Scientist: A tyrosine sits on a strand in the binding site of our target, a DUF4440 domain-containing protein from Bacteroidota.

The target sequence is: MKQYLLPLIMITLLFTGSATSTRAQKPSQAITQTILALDSLFWTSYNQCDSERMKQFVSDDVEFYHDKGGITLGKEKFLSSIKNNLCSNKEYRVRREAVKGTIHVYPLYNADQAYGAIISGDHYFYEHEKGKKEQLAGLAKFSNLWLLQNGTWRMARVLSYDHGPAPLPQLQKRP

The starting nanobody, numbered sequentially along its chain, is: QVQLVESGGGLVQPGRSLRLSCAASGYNVYMQPMAWYRQAPGKQRELVASIKFFGRTNYADSVKGRFTISRDNGKNTVYLQMNSLKPEDTAVYYCNVGLGRYWGQGTQVTVSS

In silico complex, binder last:
Amino acid sequence: MKQYLLPLIMITLLFTGSATSTRAQKPSQAITQTILALDSLFWTSYNQCDSERMKQFVSDDVEFYHDKGGITLGKEKFLSSIKNNLCSNKEYRVRREAVKGTIHVYPLYNADQAYGAIISGDHYFYEHEKGKKEQLAGLAKFSNLWLLQNGTWRMARVLSYDHGPAPLPQLQKRP
Amino acid sequence: QVQLVESGGGLVQPGRSLRLSCAASGYNVYMQPMAWYRQAPGKQRELVASIKFFGRTNYADSVKGRFTISRDNGKNTVYLQMNSLKPEDTAVYYCNVGLGRYWGQGTQVTVSS
Repeated sequence: MKQYLLPLIMITLLFTGSATSTRAQKPSQAITQTILALDSLFWTSYNQCDSERMKQFVSDDVEFYHDKGGITLGKEKFLSSIKNNLCSNKEYRVRREAVKGTIHVYPLYNADQAYGAIISGDHYFYEHEKGKKEQLAGLAKFSNLWLLQNGTWRMARVLSYDHGPAPLPQLQKRP
Repeated sequence: QVQLVESGGGLVQPGRSLRLSCAASGYNVYMQPMAWYRQAPGKQRELVASIKFFGRTNYADSVKGRFTISRDNGKNTVYLQMNSLKPEDTAVYYCNVGLGRYWGQGTQVTVSS
């Protein structure tokens, strides 16, 4: 009885040792995974029109630069523009989707201390008129700066640029 | 509180040009679909031109190649450039924002031979 319990305890200690060895990540990989998750959570809240969740990701001094929409300065104005322009019209909605394979994360260091990261890539925009099928409408580039401040990541600079019509080969092939 | 103010209408001779403007106030039109409609006396209101969030445009066949819709988001304004005007273009022109959500009061365009 005692000998069978001792091997089980030793196996549990070995799993603890193995779990310790599986926790080792390069700092840049941990930052990249964190920023990818935060980016996904922010844009999910954007698509859900959840302004309370969106504001948790955004710095007080956020700046938004849009190549066709101009400049938005500050958290209140940034969130209210999304709420009032996109989310208040029940007849027309816009949904954002990152283009897979285009997303890159670039950690930023001062000496050996991470202070931020840039996430960049392409994103699609879909439009949905009530009572109609959602349509692929646009393609743009994005580059967003996240800053690490007192252990919290916040989106501080939001760049959305090169907005244009999306390539529509699938829509053109469908009757 | 939301207002759409059309301007630039008037009386012109056939073959001439007009530029209509629609300035929005009390509502930011950024990322909204915008359109021009017209209504001639005794006729139904018809779509003339539309411009989507990403710049995709549509035109009525009767105006294609003569009219151009554009937008200036910084000025919260949509435009209709009307070239080679015809008597058939005589109507009240209405600005629309948000797929029927907001309408202007209209501006008269009269093309008289």

How do they meet?

Colleague: That tyrosine, Tyr92, lies against the binder's Pro33 and Leu99. CDR1 reaches target His66 and Leu86, CDR2 covers Phe125, and CDR3 meets Ser88 and Asn89. All structures and binding effects here are computed by a prediction model, not measured in a laboratory.

Scientist: What does M31F do in CDR1, where the methionine touches target Leu86?

Colleague: The mutant is predicted to bind more tightly and becomes the baseline. Phe31 keeps Leu86 and adds target His66, Gly69 and Asn85, while binder Phe54 gains Leu139. The broad ring probably fills this space better than a slender methionine.

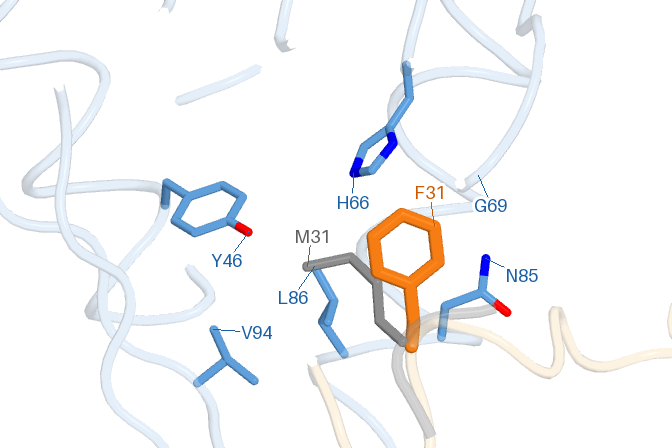
M31F is shown near target His66, Gly69, Asn85 and Leu86, with the old side chain gray, the new one orange and target residues blue. Dashes in these pictures mark polar contacts in a single prediction; some don't hold up in repeat predictions, and the text doesn't count them.

Scientist: And Y27S/R56H? Binder Tyr27 grazes Asn84, Asn85 and Ser88, while Arg56 in CDR2 forms a salt bridge with Glu127 and a hydrogen bond to the Leu136 backbone.

Colleague: This pair is predicted to bind more weakly, so the baseline stands. Ser27 bonds through its backbone to target Asn85, but His56 merely rests on Ala137, and binder Asn28, Phe53 and Phe54 lose contacts. Giving up the salt bridge may contribute, though neither substitution is isolated.

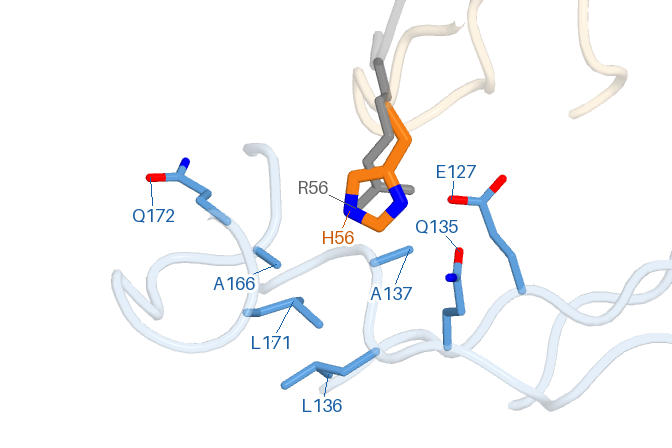
R56H is shown with target Glu127, Leu136 and Ala137.

Scientist: What about F54L/R101E? Binder Phe54 lies across Phe125, Ala137, Gly138, Leu139, His163 and Gly164, and Arg101 in CDR3 hydrogen-bonds to Ser88.

Colleague: It is predicted to bind more weakly and is dropped. Leu54 reaches only target Ala137 and Gly138, Glu101 bonds to Asn89 instead of Ser88, and binder Leu99 leaves Glu91. Either the reduced packing or the changed hydrogen bonding could be responsible.

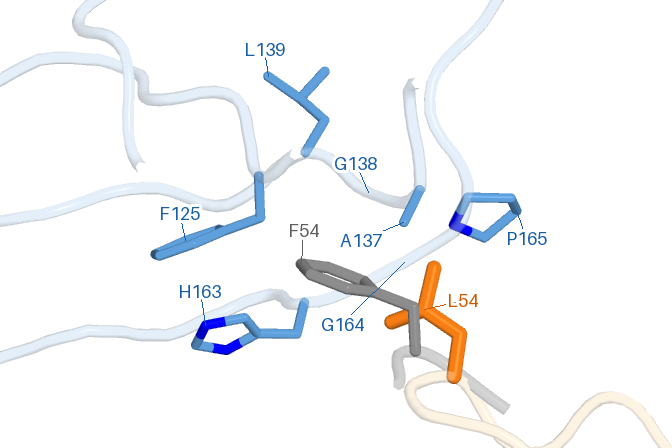
F54L is shown among target Phe125, Ala137, Gly138 and His163.

Scientist: How does F31E/F54R fare? It replaces the binder rings lying on target His66 and Leu86 and around Phe125, respectively.

Colleague: That mutant is predicted to bind much more weakly, and both rings stay. No reliable binding arrangement emerges, so there are no new contacts to describe. Burying charges where nonpolar rings pack is plausibly costly, because charged groups must shed their surrounding water.

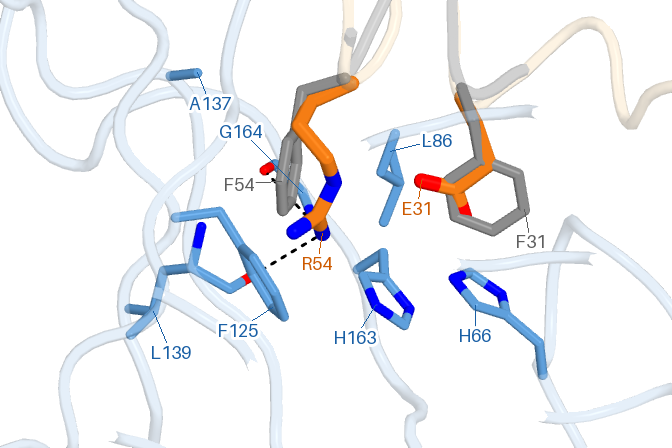
F31E/F54R is shown with target His66, Leu86, Phe125 and Ala137.

Scientist: Take F53M/N58K in CDR2. Phe53 touches target Val94 and Phe125, and Asn58 has no lasting contact.

Colleague: Predicted to bind more tightly, this becomes the baseline. Met53 keeps only Val94, and Lys58 finds no stable partner. Binder Phe54 also loses Leu139, and framework Asn73 loses its bond to the target Lys68 backbone. The contacts don't explain the gain.

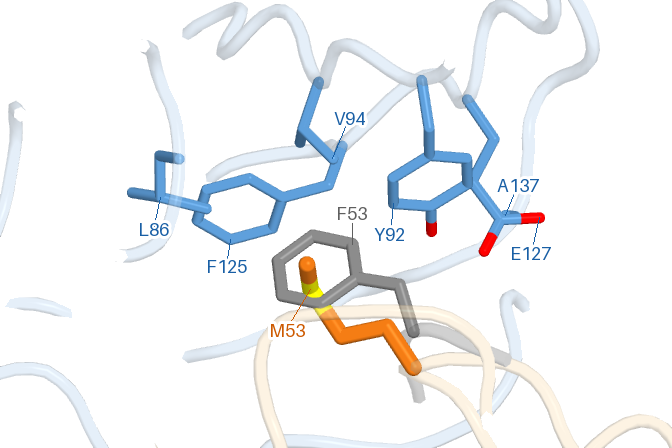
F53M is shown beside target Tyr92, Val94 and Phe125.

Scientist: What happens with F31K, at the binder ring touching His66, Gly69, Asn85 and Leu86?

Colleague: With lysine there, the nanobody is predicted to bind much more weakly, so Phe31 remains. Lys31 touches only target Leu86. It probably leaves the space underfilled while bringing in an unpaired charge.

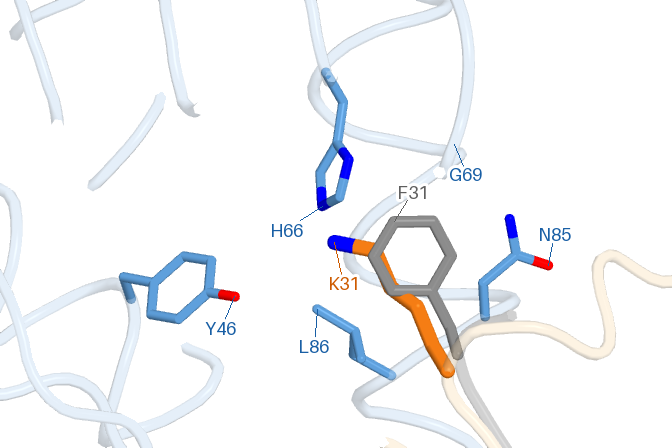
F31K is shown with target His66, Gly69, Asn85 and Leu86.

Scientist: And Y30F/F54I? In this baseline, Tyr30 of CDR1 rests against target His66 and Lys68, and Phe54 against Phe125, Ala137 and Gly138.

Colleague: The mutant is predicted to bind much more weakly and is set aside. Phe30 adds target Gly69, binder Tyr27 settles against Asn85, and Ile54 trades Phe125 for Gly164. Losing the contact between aromatic rings may hurt, but so may removing the Tyr30 hydroxyl.

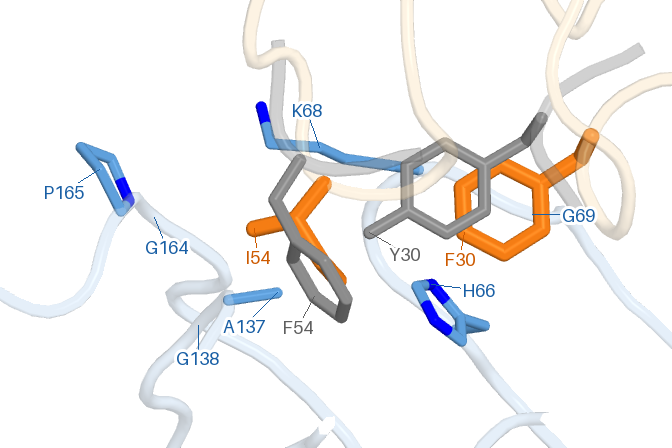
Y30F/F54I is shown with target His66, Lys68, Ala137 and Gly138.

Scientist: What of F54L/R56Q? Binder Phe54 has those same partners, and Arg56 now only brushes target Gln135.

Colleague: This combination is predicted to bind much more weakly, leaving the baseline unchanged. Leu54 loses target Phe125, and Gln56 has no regular partner. Binder Arg101 loses contacts with Ser88, although Lys52 gains a salt bridge to Glu127 and Asn73 regains its bond to Lys68. The missing ring is again a reasonable suspect.

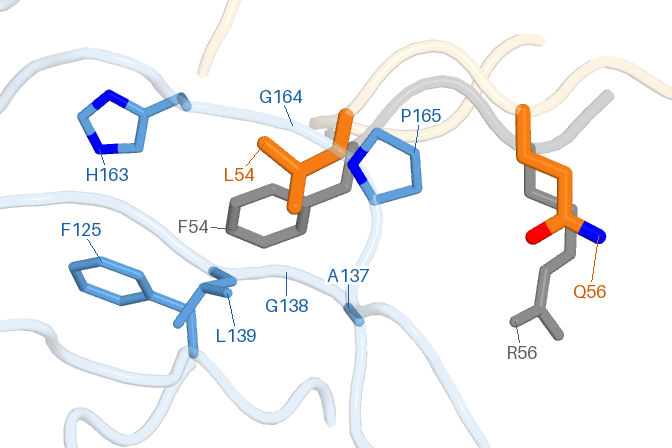
F54L/R56Q is shown near target Phe125, Ala137 and Gly138.

Scientist: How about Y27R/R101Y? Binder Tyr27 skims Asn84 and Asn85, while Arg101 bonds to the Ser88 backbone and side chain and leans on Asn89.

Colleague: It is predicted to bind more weakly, so neither substitution is kept. Arg27 bonds to the target Asn84 backbone, while Tyr101 touches only Asn89. The new bond may not make up for what the arginine at 101 provides.

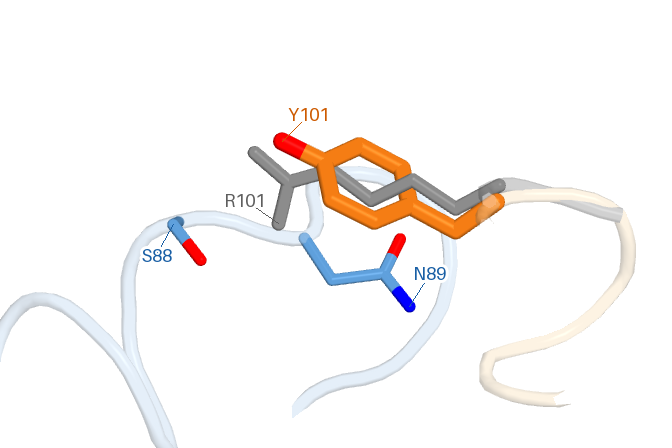
R101Y is shown beside target Ser88 and Asn89.

Scientist: F31M/M53F restores starting residues. Binder Phe31 currently touches His66, Gly69, Asn85 and Leu86, and Met53 touches Val94. What follows?

Colleague: The reversion is predicted to bind much more weakly and is discarded. Phe53 regains target Phe125, but Met31 loses His66 and Gly69. That fits the earlier advantage of a ring at 31, though position 53 may contribute too.

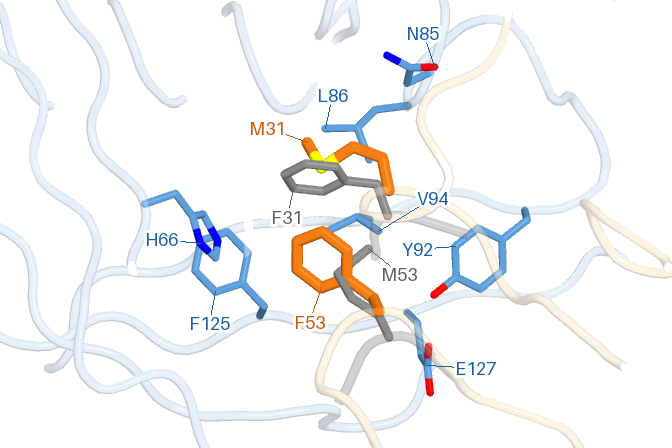
F31M/M53F is shown with target His66, Leu86, Val94 and Phe125.

Scientist: What does Y27Q/V29I do in CDR1? Tyr27 lightly touches target Asn84 and Asn85, and Val29 makes no consistent contact.

Colleague: This mutant is predicted to bind more tightly and takes over as the baseline. Gln27 remains just as peripheral, and Ile29 has no steady partner, but binder Tyr30 gains Gly69. A subtle adjustment of the loop is possible, though the direct contacts explain little.

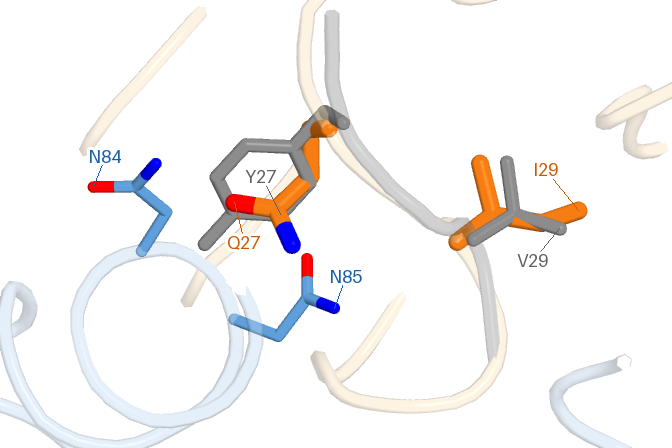
Y27Q/V29I is shown near target Asn84 and Asn85.

Scientist: And M53Y/R56S? Binder Met53 now sits against Tyr92 and Val94, and Arg56 just reaches Leu136.

Colleague: That pair is predicted to bind much more weakly, so the baseline holds. Tyr53 keeps only Val94, Ser56 has no lasting contact, and binder Phe54 loses a contact it now has with target Glu127. A rigid ring may fit position 53 less well than flexible methionine, but the effect of losing Arg56 can't be separated.

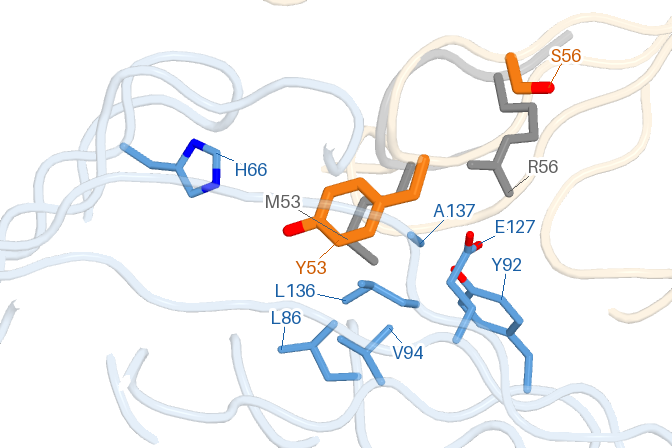
M53Y/R56S is shown with target Tyr92, Val94, Glu127 and Leu136.

Scientist: What about L99H/R101Y in CDR3? Leu99 lies against target Glu91, Tyr92 and Glu129, and Arg101 against Ser88 and Asn89.

Colleague: It is predicted to bind more weakly and isn't carried forward. Here Tyr101 preserves the Ser88 hydrogen bonds, but His99 loses Glu91. Binder Lys52 loses its salt bridge to Glu129, Phe54 trades Glu127 for His163, and Gln27 and Asn28 gain bonds to target Asn84 and Asn85. Disturbance around the glutamates may outweigh those gains.

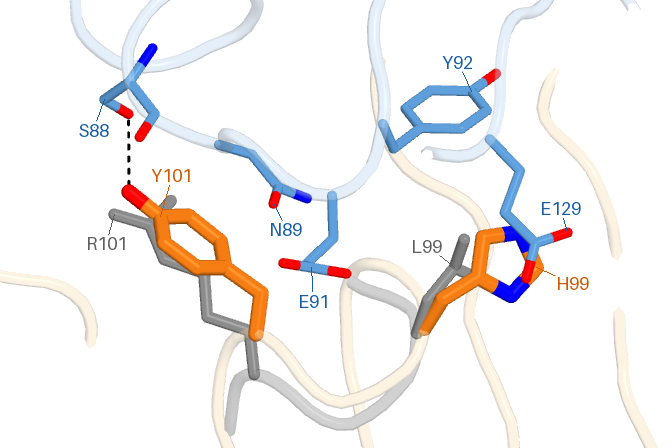
L99H/R101Y is shown with target Ser88, Asn89, Glu91, Tyr92 and Glu129.

Scientist: How does P33D/L99V fare? Both binder residues touch Tyr92, and Leu99 also meets Glu91 and Glu129.

Colleague: The mutant is predicted to bind much more weakly and is dropped. The nanobody shifts, with both new residues leaving target Tyr92 and only grazing Asn89. Binder Phe31 loses Leu86, and Asn28 and Gln32 change their hydrogen bonding. Nonpolar packing around the tyrosine probably helps orient the binder.

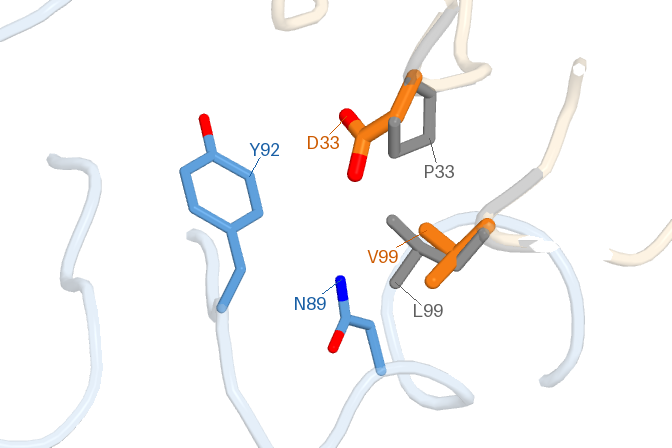
P33D/L99V is shown near target Asn89 and Tyr92, with the old binder laid onto the new pose.

Scientist: And F54Y, adding a hydroxyl to the binder ring that touches Phe125, Glu127, Ala137 and Gly138?

Colleague: The tyrosine version is predicted to bind more weakly, so Phe54 stays. Tyr54 keeps target Phe125, Ala137 and Gly138, loses Glu127, and adds His163 and Gly164. Reaching Phe125 is evidently not enough, and the hydroxyl may be costly to bury without a hydrogen-bond partner.

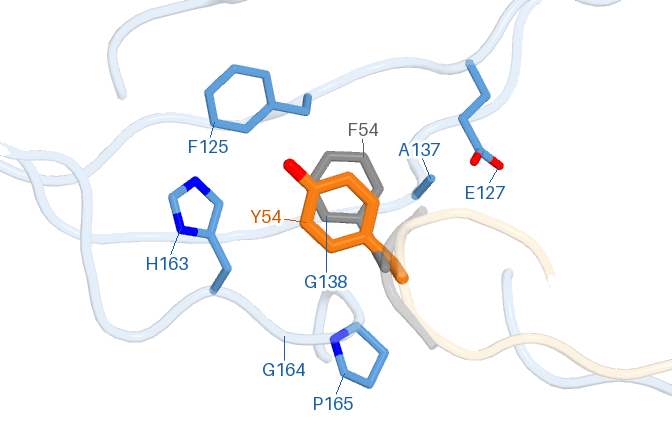
F54Y is shown among target Phe125, Glu127, Ala137, Gly138 and His163.

Scientist: Which design comes out best overall?

Colleague: The one carrying Y27Q/V29I/M31F/F53M/N58K. It is predicted to bind much more tightly than the starting nanobody, with a confidently modelled interface.

Its sequence is: QVQLVESGGGLVQPGRSLRLSCAASGQNIYFQPMAWYRQAPGKQRELVASIKMFGRTKYADSVKGRFTISRDNGKNTVYLQMNSLKPEDTAVYYCNVGLGRYWGQGTQVTVSS

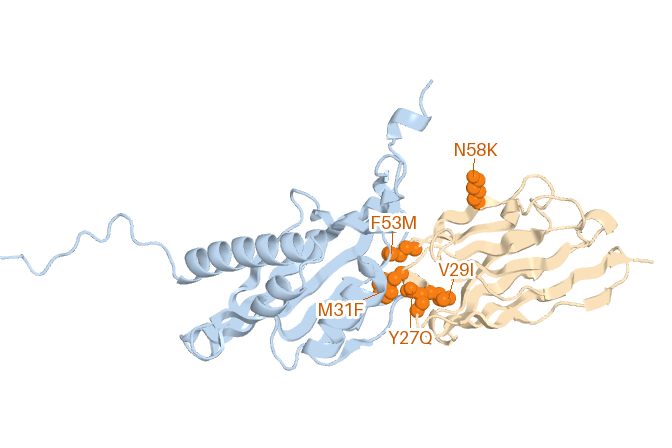
The whole final complex is shown with the target pale blue, the binder pale orange and side chains that differ from the start as orange spheres.

Scientist: So what does this target want from a binder?

Colleague: The predictions most clearly favor phenylalanine at binder position 31, against target His66 and Leu86, and at 54, against Phe125, Ala137 and Gly138. Single substitutions support both.

Paired substitutions suggest keeping nonpolar Pro33, Met53 and Leu99 around target Tyr92, and Arg101 beside Ser88. The final model also has binder Gln32 and the Gly98 backbone bonding to Asn89, and Lys52 pairing with Glu129, though these positions are never varied. Binder Gln27, Ile29 and Lys58 accompany predicted gains without a clear individual role.

The predictions argue against charge at 31, against aliphatic or more polar replacements at 54, and, less directly, against replacing Arg56 or loosening the packing around target Tyr92.